The starting design is a 67-residue helical minibinder that lies across strands and loops of a NUDIX domain-containing protein from Chengkuizengella.

Target: MDKFEKIFGEKKTDQTYTDRPSVYAIIFNETKDQIMIVQSLKTGNYFLPGGGMEDKETKEQCLHREALEELGCKIEIGKYIGSAGNYFYSPTYDTYYFMIGYFYFARIIEKVQESTEPGETYGWMQTSEAMKDLIHAHHKWALEKAWEDQNGNDCFT

Starting design: QEEDFPDEADIMELKKLLSKGEMVPGRLIKAMREKGIDVSIEMLRNKESFKEFLALARKYFEEKKNA

Predicted starting complex, target first:
Amino acid sequence: MDKFEKIFGEKKTDQTYTDRPSVYAIIFNETKDQIMIVQSLKTGNYFLPGGGMEDKETKEQCLHREALEELGCKIEIGKYIGSAGNYFYSPTYDTYYFMIGYFYFARIIEKVQESTEPGETYGWMQTSEAMKDLIHAHHKWALEKAWEDQNGNDCFT
Amino acid sequence: QEEDFPDEADIMELKKLLSKGEMVPGRLIKAMREKGIDVSIEMLRNKESFKEFLALARKYFEEKKNA
Repeated sequence: MDKFEKIFGEKKTDQTYTDRPSVYAIIFNETKDQIMIVQSLKTGNYFLPGGGMEDKETKEQCLHREALEELGCKIEIGKYIGSAGNYFYSPTYDTYYFMIGYFYFARIIEKVQESTEPGETYGWMQTSEAMKDLIHAHHKWALEKAWEDQNGNDCFT
Repeated sequence: QEEDFPDEADIMELKKLLSKGEMVPGRLIKAMREKGIDVSIEMLRNKESFKEFLALARKYFEEKKNA
């Protein structure tokens, strides 16, 4: 089991948690004042692009697939930012999750299709607003860490 | 319940409108509200209010383009 740099949320000792390994992209514009964000149409909540790993996927395969599904884009995956966990109860699934996030810098190479995820849409958001309004603590942590890592150009090749 | 969910075609139109401005719905909603347009994220949850939102968004973009 990977060692996490940070763990968020409160673990309830009387509950069994389902691990949910997921991969997310931090995609800045050139000036880093905007970041690419997914917004749920049902809840209004903001998320980093990404999602749960499927069987036999590598982290890179997952992130490429999620970028096509959510953004309609081919991406270049850059520097690994880190990993963090988040204890979370989903009322929708009546399930306690330990959400495991693996976070990477990425940049959009080209848009190749419309996004195919129903109930979501995406777009640029002011980075300062995303730092406040991302719904998950480990997403906020990853964004703050990525921002402190300074110059995004050093994060690719 | 599920039958009130917005039509796929309407969701695709919203995605195209946002792609031109390259912004999340929340950012568009904020910009529209700053111009006095009465919209909210809750309008995106069901079929009828989604269509109303689209009409207002189309008008907003037409006026912005002509300004």

The binder's first helix meets the target's Leu41 and the stretch from Glu114 to Thr121. The following loop and second helix run along the strand ending near Trp124, while the third helix covers the target's Leu41 to Gly44. All structures and binding effects described here are computed, not measured.

The first trial combines Ser19His, at a binder loop residue grazing the target's Lys111 and Tyr122, with Leu44Pro, at a third-helix residue resting on the target's Leu41. Predicted affinity is lower, and no reliable pose emerges. Proline may disturb the helix, though histidine could also contribute.

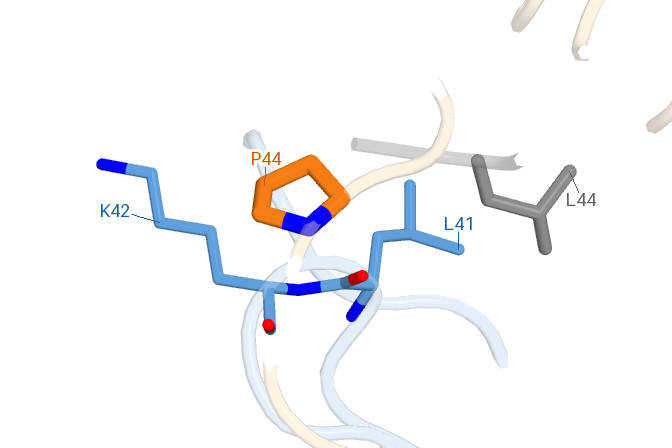
Leu44Pro near the target's Leu41 and Lys42, overlaid on the earlier pose, with the old side chain gray, the new one orange and target residues blue. In every panel, a dashed line is a polar contact in that particular model; the discussion ignores those that don't recur across predictions.

The second trial makes Lys16Glu, Arg45Glu and Phe50Gln. Arg45 hydrogen-bonds to the target's Lys42 backbone, while Lys16 and Phe50 only brush its Glu114 and Leu41. The modelled interface deteriorates sharply, leaving the binder's placement uncertain. Glutamate cannot donate arginine's hydrogen bond, one of several possible costs.

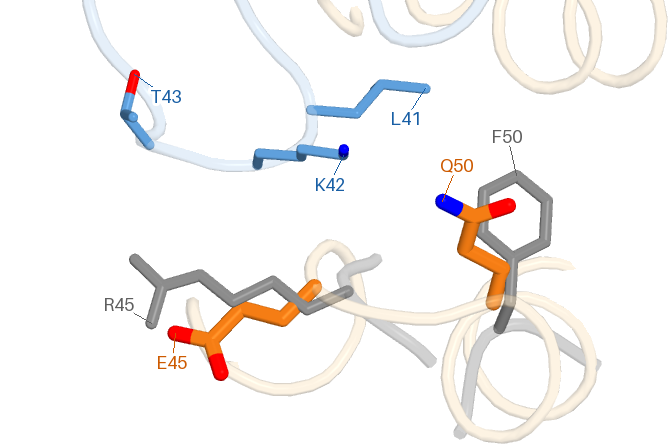
Arg45Glu and Phe50Gln overlaid on the earlier pose, near the target's Leu41, Lys42 and Thr43.

Phe5Leu, Pro25Gly and Lys30Met come next. Phe5 lies against the target's Gly119, Pro25 against its Gln39 and Thr121, and Lys30 forms a salt bridge with its Glu129. The set is predicted to be very damaging and gives no dependable pose. Lost charge and a looser second helix are plausible causes.

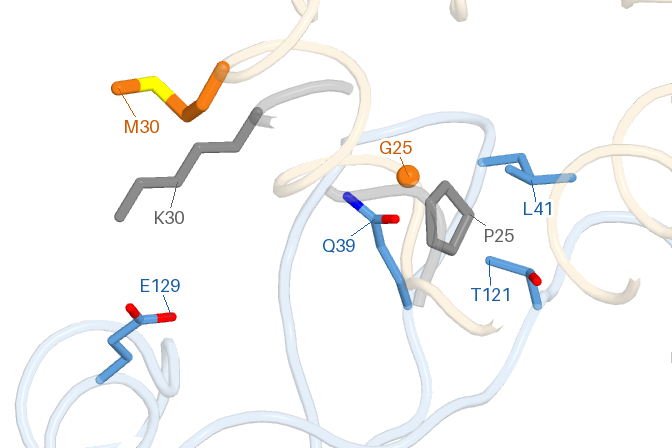
Pro25Gly and Lys30Met with the target's Gln39, Leu41, Thr121 and Glu129.

Leu14Ile and Lys16Asp alter first-helix residues that lightly touch the target's Leu41 and Glu114, respectively. The calculation strongly disfavors the pair and cannot place it confidently. Both replacements are poorer helix formers, and aspartate may repel Glu114.

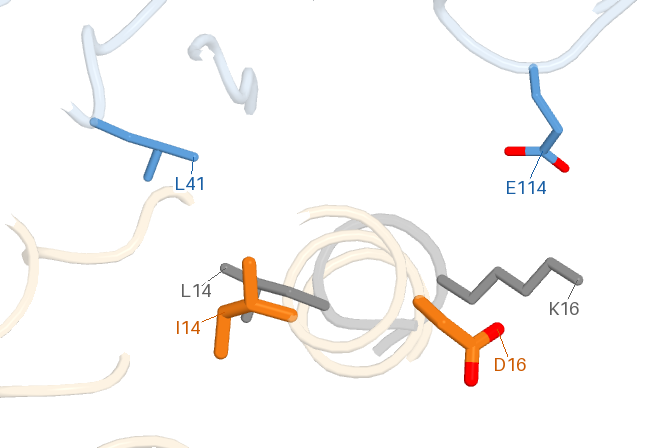
Leu14Ile and Lys16Asp beside the target's Leu41 and Glu114.

The fifth trial is Ile41Gln alone, where the binder's third helix leans on the target's Gly44. It is predicted to diminish binding. No settled pose is available to explain why a polar side chain fares worse in this design.

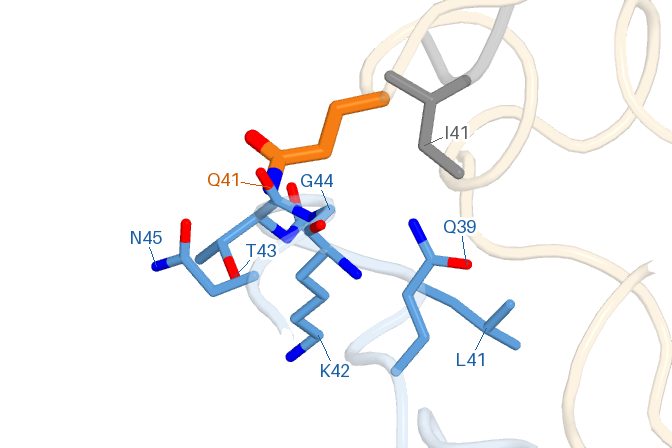
Ile41Gln overlaid on the earlier pose, near the target's Gln39 and Leu41 through Asn45.

Glu2Arg is paired with Lys16Asp, at residues in marginal contact with the target's Lys42 and Glu114. Predicted affinity is lower, with no trustworthy pose. Each substitution puts like charges near one another, which may be the penalty.

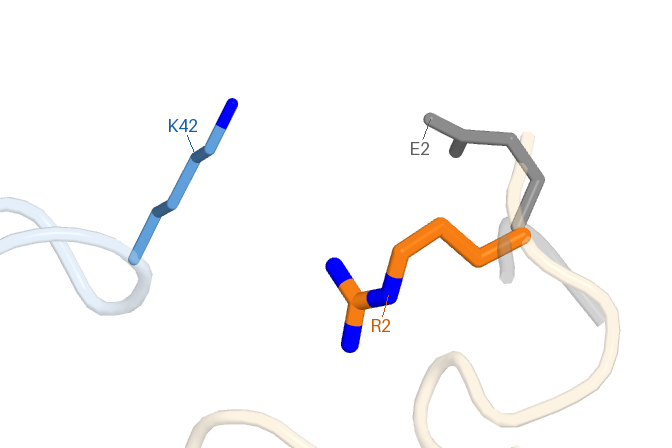
Glu2Arg beside the target's Lys42.

Phe5Trp enlarges the ring against the target's Gly119, and Glu22Phe replaces a loop residue that hydrogen-bonds to its Trp124, partly backbone to backbone. The modelled interface deteriorates and the pose is unresolved. Either aromatic group might be too bulky.

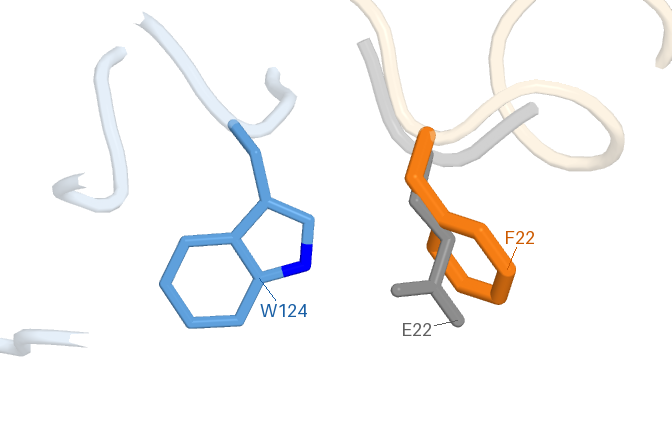
Glu22Phe next to the target's Trp124.

The eighth trial joins Arg27Glu, at a residue bonded to the target's Trp124 backbone, with Leu44Glu, over its Leu41. The pair is predicted to be tolerated, bringing no clear change, and is not kept. The binder shifts: Glu27 makes no lasting contact, while Glu44 meets the target's Thr43 and hydrogen-bonds to Thr92. The first helix gains contacts with the target's Leu41 and Lys42 but loses others at Glu114, Ser115 and Thr121, so gains may offset losses.

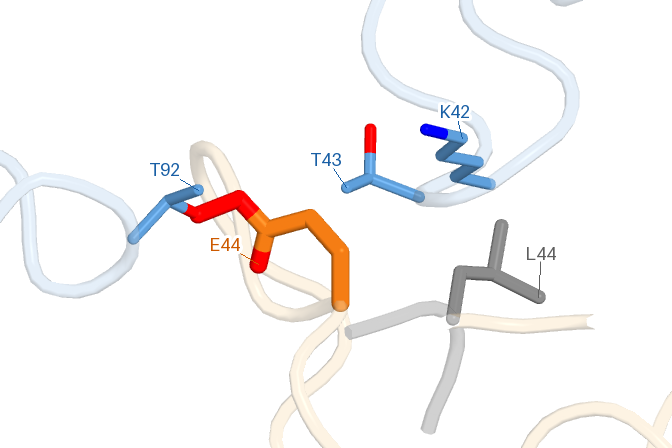
Leu44Glu with the target's Lys42, Thr43 and Thr92, the old binder overlaid on the new pose.

Phe5His, Lys15Gln and Lys30His follow. Phe5 covers the target's Gly119, Lys15 hydrogen-bonds to its Ser115 and the backbone of Glu117 and Glu120, and Lys30 pairs with its Glu129. Predicted affinity is far lower, without a credible pose. Removing positive charge from an acidic neighborhood is a likely contributor.

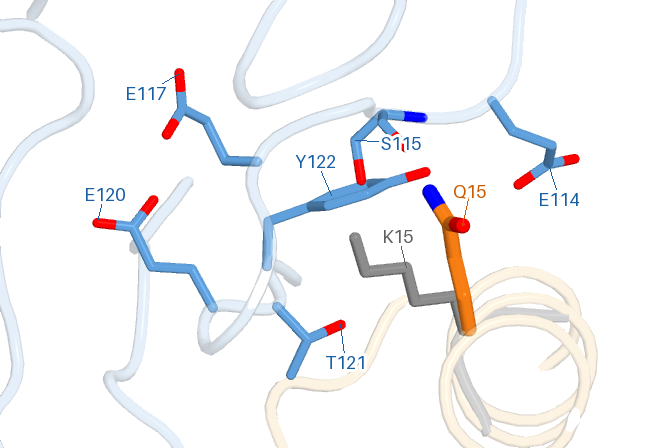
Lys15Gln overlaid on the earlier pose, among target residues including Ser115, Glu117, Glu120 and Thr121.

The tenth trial, Ser19Gly, removes the loop side chain that skims the target's Lys111 and Tyr122. It is predicted to boost binding, and this variant becomes the best design so far. Gly19 has no persistent target contact, and the binder loses its Val24 contact with Gln39 and Arg45 bond to Lys42. Contacts do not explain the gain; glycine may ease the turn out of the first helix.

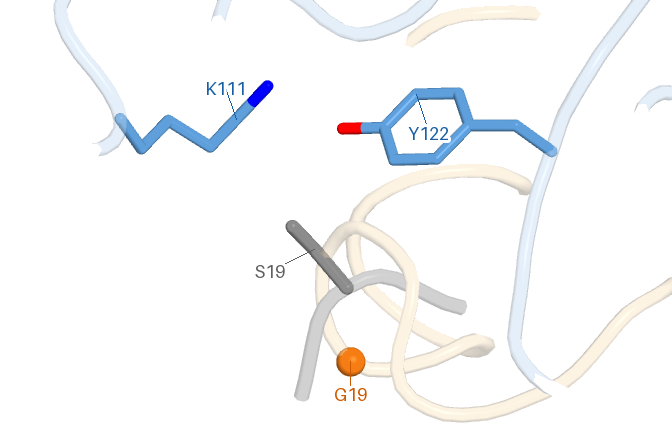
Ser19Gly near the target's Lys111 and Tyr122.

Onto this design go Lys15Arg, Val24Pro and Ile41Gln. Lys15 engages the target's Ser115 and Thr121, Val24 contacts a patch around its Tyr46 and bonds to its Trp124 backbone, and Ile41 touches its Gly44. The modelled interface improves, and all three are carried forward. Arg15 hydrogen-bonds to the target backbone at Ser115, Glu117 and Glu120, a task suited to its broad guanidinium group. Pro24 nestles against the target's Gln39, Tyr46 and Gly123, and Gln41 adds a hydrogen bond to Gln39. The binder's Arg27 also replaces Lys30 as the partner of Glu129. Since Ile41Gln was disfavored alone, it either depends on its context or is outweighed by its companions.

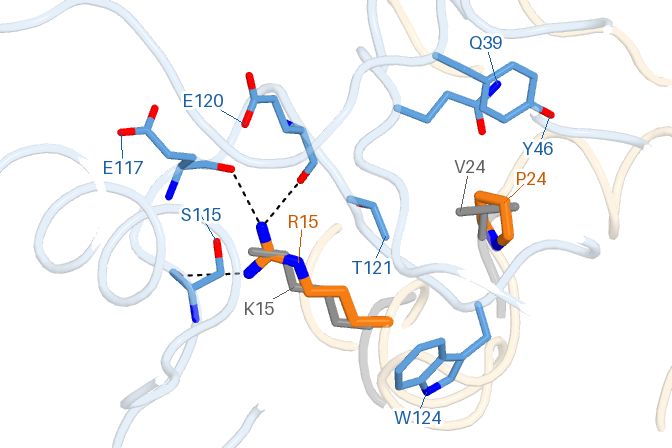
Lys15Arg and Val24Pro with target residues including Gln39, Tyr46, Ser115, Glu117 and Glu120.

Glu22Leu changes a residue that now only grazes the target's Trp124. It is predicted to diminish binding greatly. Leucine touches Trp124 just as lightly, and the binder's Ile11 loses contact with the target's Pro118. These small differences do not account for so large an effect.

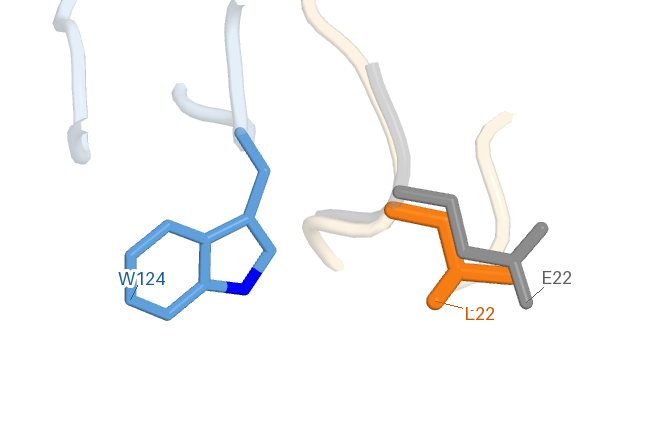
Glu22Leu beside the target's Trp124.

The thirteenth trial couples Met23Ile, in faint contact with the target's Tyr122 to Trp124, with Arg27Tyr, at the salt bridge to its Glu129. The pair is strongly disfavored by the calculation. Yet Tyr27 lies against the target's Met125 and hydrogen-bonds to Glu129 and the Gln126 backbone, while Ile23 keeps the same light contacts. Isoleucine's branching may strain the loop, or tyrosine may fit poorly despite its bonds.

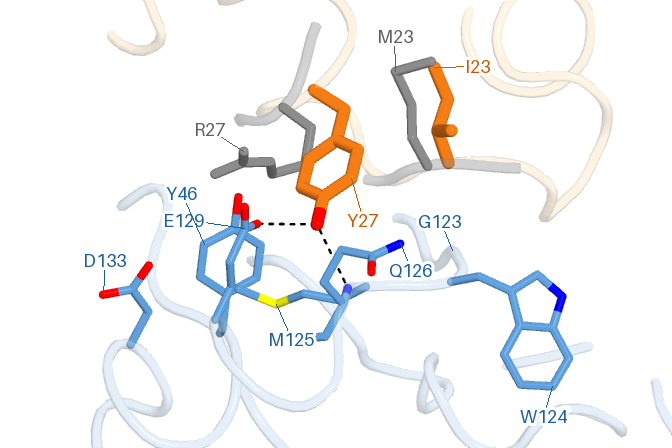
Met23Ile and Arg27Tyr with target residues including Trp124, Met125, Gln126 and Glu129.

Ile11Tyr, Leu18Phe and Met23Asn are tried together. Ile11 sits against the target's Leu41 and Pro118, Leu18 brushes its Thr121, and Met23 skirts its Tyr122 to Trp124. Predicted affinity is much lower, and no firm pose is found. The larger rings may crowd the first helix away from the target.

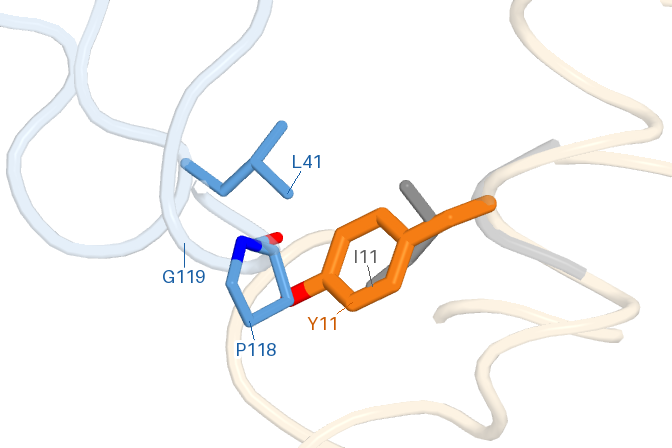
Ile11Tyr overlaid on the earlier pose, near the target's Leu41, Pro118 and Gly119.

Glu22Arg and Met23Ile alter neighbors that both lightly touch the target's Trp124. The modelled interface deteriorates markedly. The new side chains still only graze the strand, and the binder's Pro24 loses contact with the target's Gln39, hinting that these residues matter through the loop's shape.

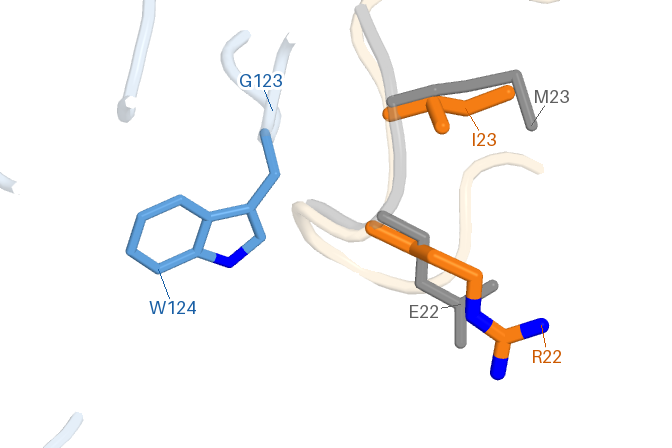
Glu22Arg and Met23Ile beside the target's Gly123 and Trp124.

The sixteenth trial pairs Gln1Asn, at a terminus with no stable target contact, with Pro25Val, against the target's Gln39 and Thr121. The pair is predicted to be advantageous and is retained. Asn1 remains unengaged, but Val25 touches Thr121 and hydrogen-bonds through its backbone to both target residues. Valine has the amide hydrogen that proline lacks, a likely though unisolated source of the gain. The binder's Glu22 also takes over from Gly21 in pairing with the target's Trp124 backbone, and Arg27 loses its salt bridge.

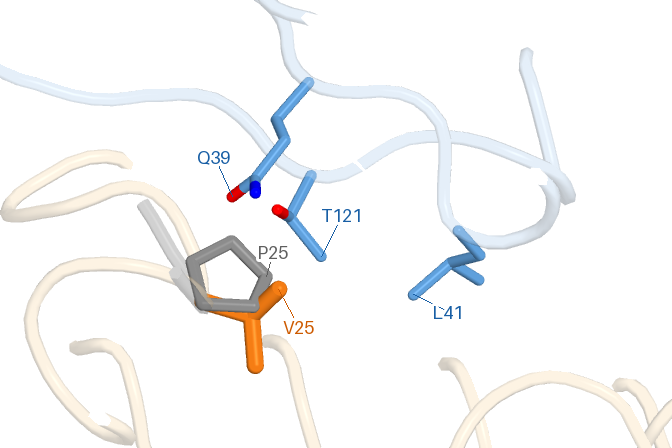
Pro25Val with the target's Gln39, Leu41 and Thr121.

Gly21Pro and Pro24Thr come next. Gly21 skims the target's Met36 and Tyr122 to Trp124, while Pro24 rests on its Gln39, Tyr46, Tyr122 and Gly123. The pair is predicted to be highly damaging, with no convincing pose. Moving the rigid proline may bend the loop away from the strand.

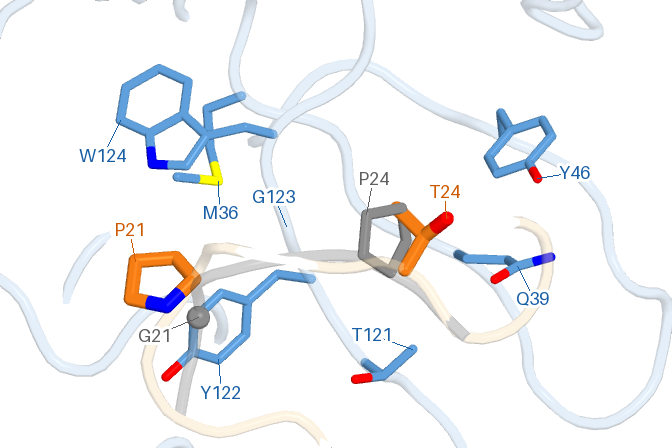
Gly21Pro and Pro24Thr with target residues including Met36, Gln39, Tyr46 and Trp124.

Arg27Val replaces a residue now bonded to the target's Trp124 backbone, and Glu34Ala one with no regular target contact. Predicted affinity is higher, and both are kept. Val27 settles against the target's Met125, while Ala34 stays clear of the interface. A compact nonpolar group may suit methionine, though alanine could also help by stabilizing the second helix.

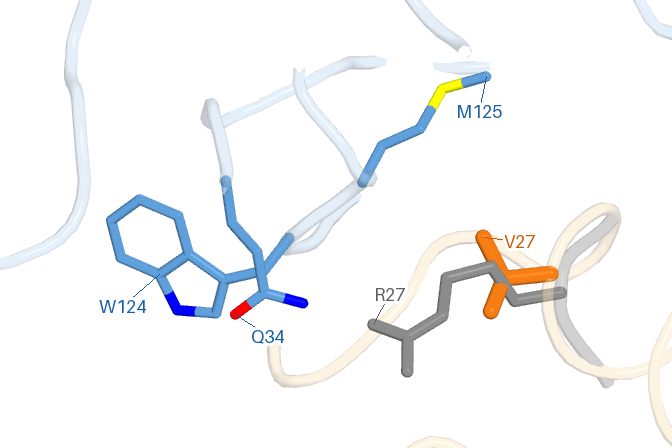
Arg27Val near the target's Gln34, Trp124 and Met125.

This last variant is the best overall, with a confidently modelled interface and much higher predicted affinity than the start. It carries Gln1Asn, Lys15Arg, Ser19Gly, Val24Pro, Pro25Val, Arg27Val, Glu34Ala and Ile41Gln.

Final design: NEEDFPDEADIMELRKLLGKGEMPVGVLIKAMRAKGIDVSQEMLRNKESFKEFLALARKYFEEKKNA

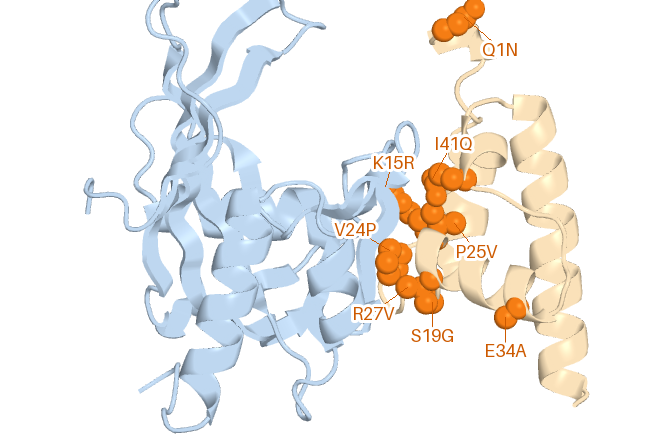
The final complex, with the target pale blue, the binder pale orange and side chains that differ from the start as orange spheres.

Against this target, the predictions favor a binder loop fitted closely to the strand around Trp124. On the binder, that means glycine at 19, glutamate at 22, proline at 24, available backbone amides at 25 and 26 near the target's Gln39 and Thr121, and a compact nonpolar residue at 27 facing Met125. Positive side chains flank this center: the binder's Arg15 reaches the backbone from Ser115 to Glu120, while its Lys20 and Lys30 pair with Glu114 and Glu129. The binder's Ile11 and Leu44 cover the target's Leu41, its Leu18 covers Thr121, and its Gln41 and Arg45 hydrogen-bond to the target's Gln39 and Lys42 backbone.

The predictions disfavor replacing the binder's Glu22 or Met23, adding acid at 16, placing large rings at 11 and 18, and introducing proline at 21 or 44. Most of these preferences come from combined substitutions, so those resting on single changes, Ser19Gly and Glu22Leu, are the most clearly attributable.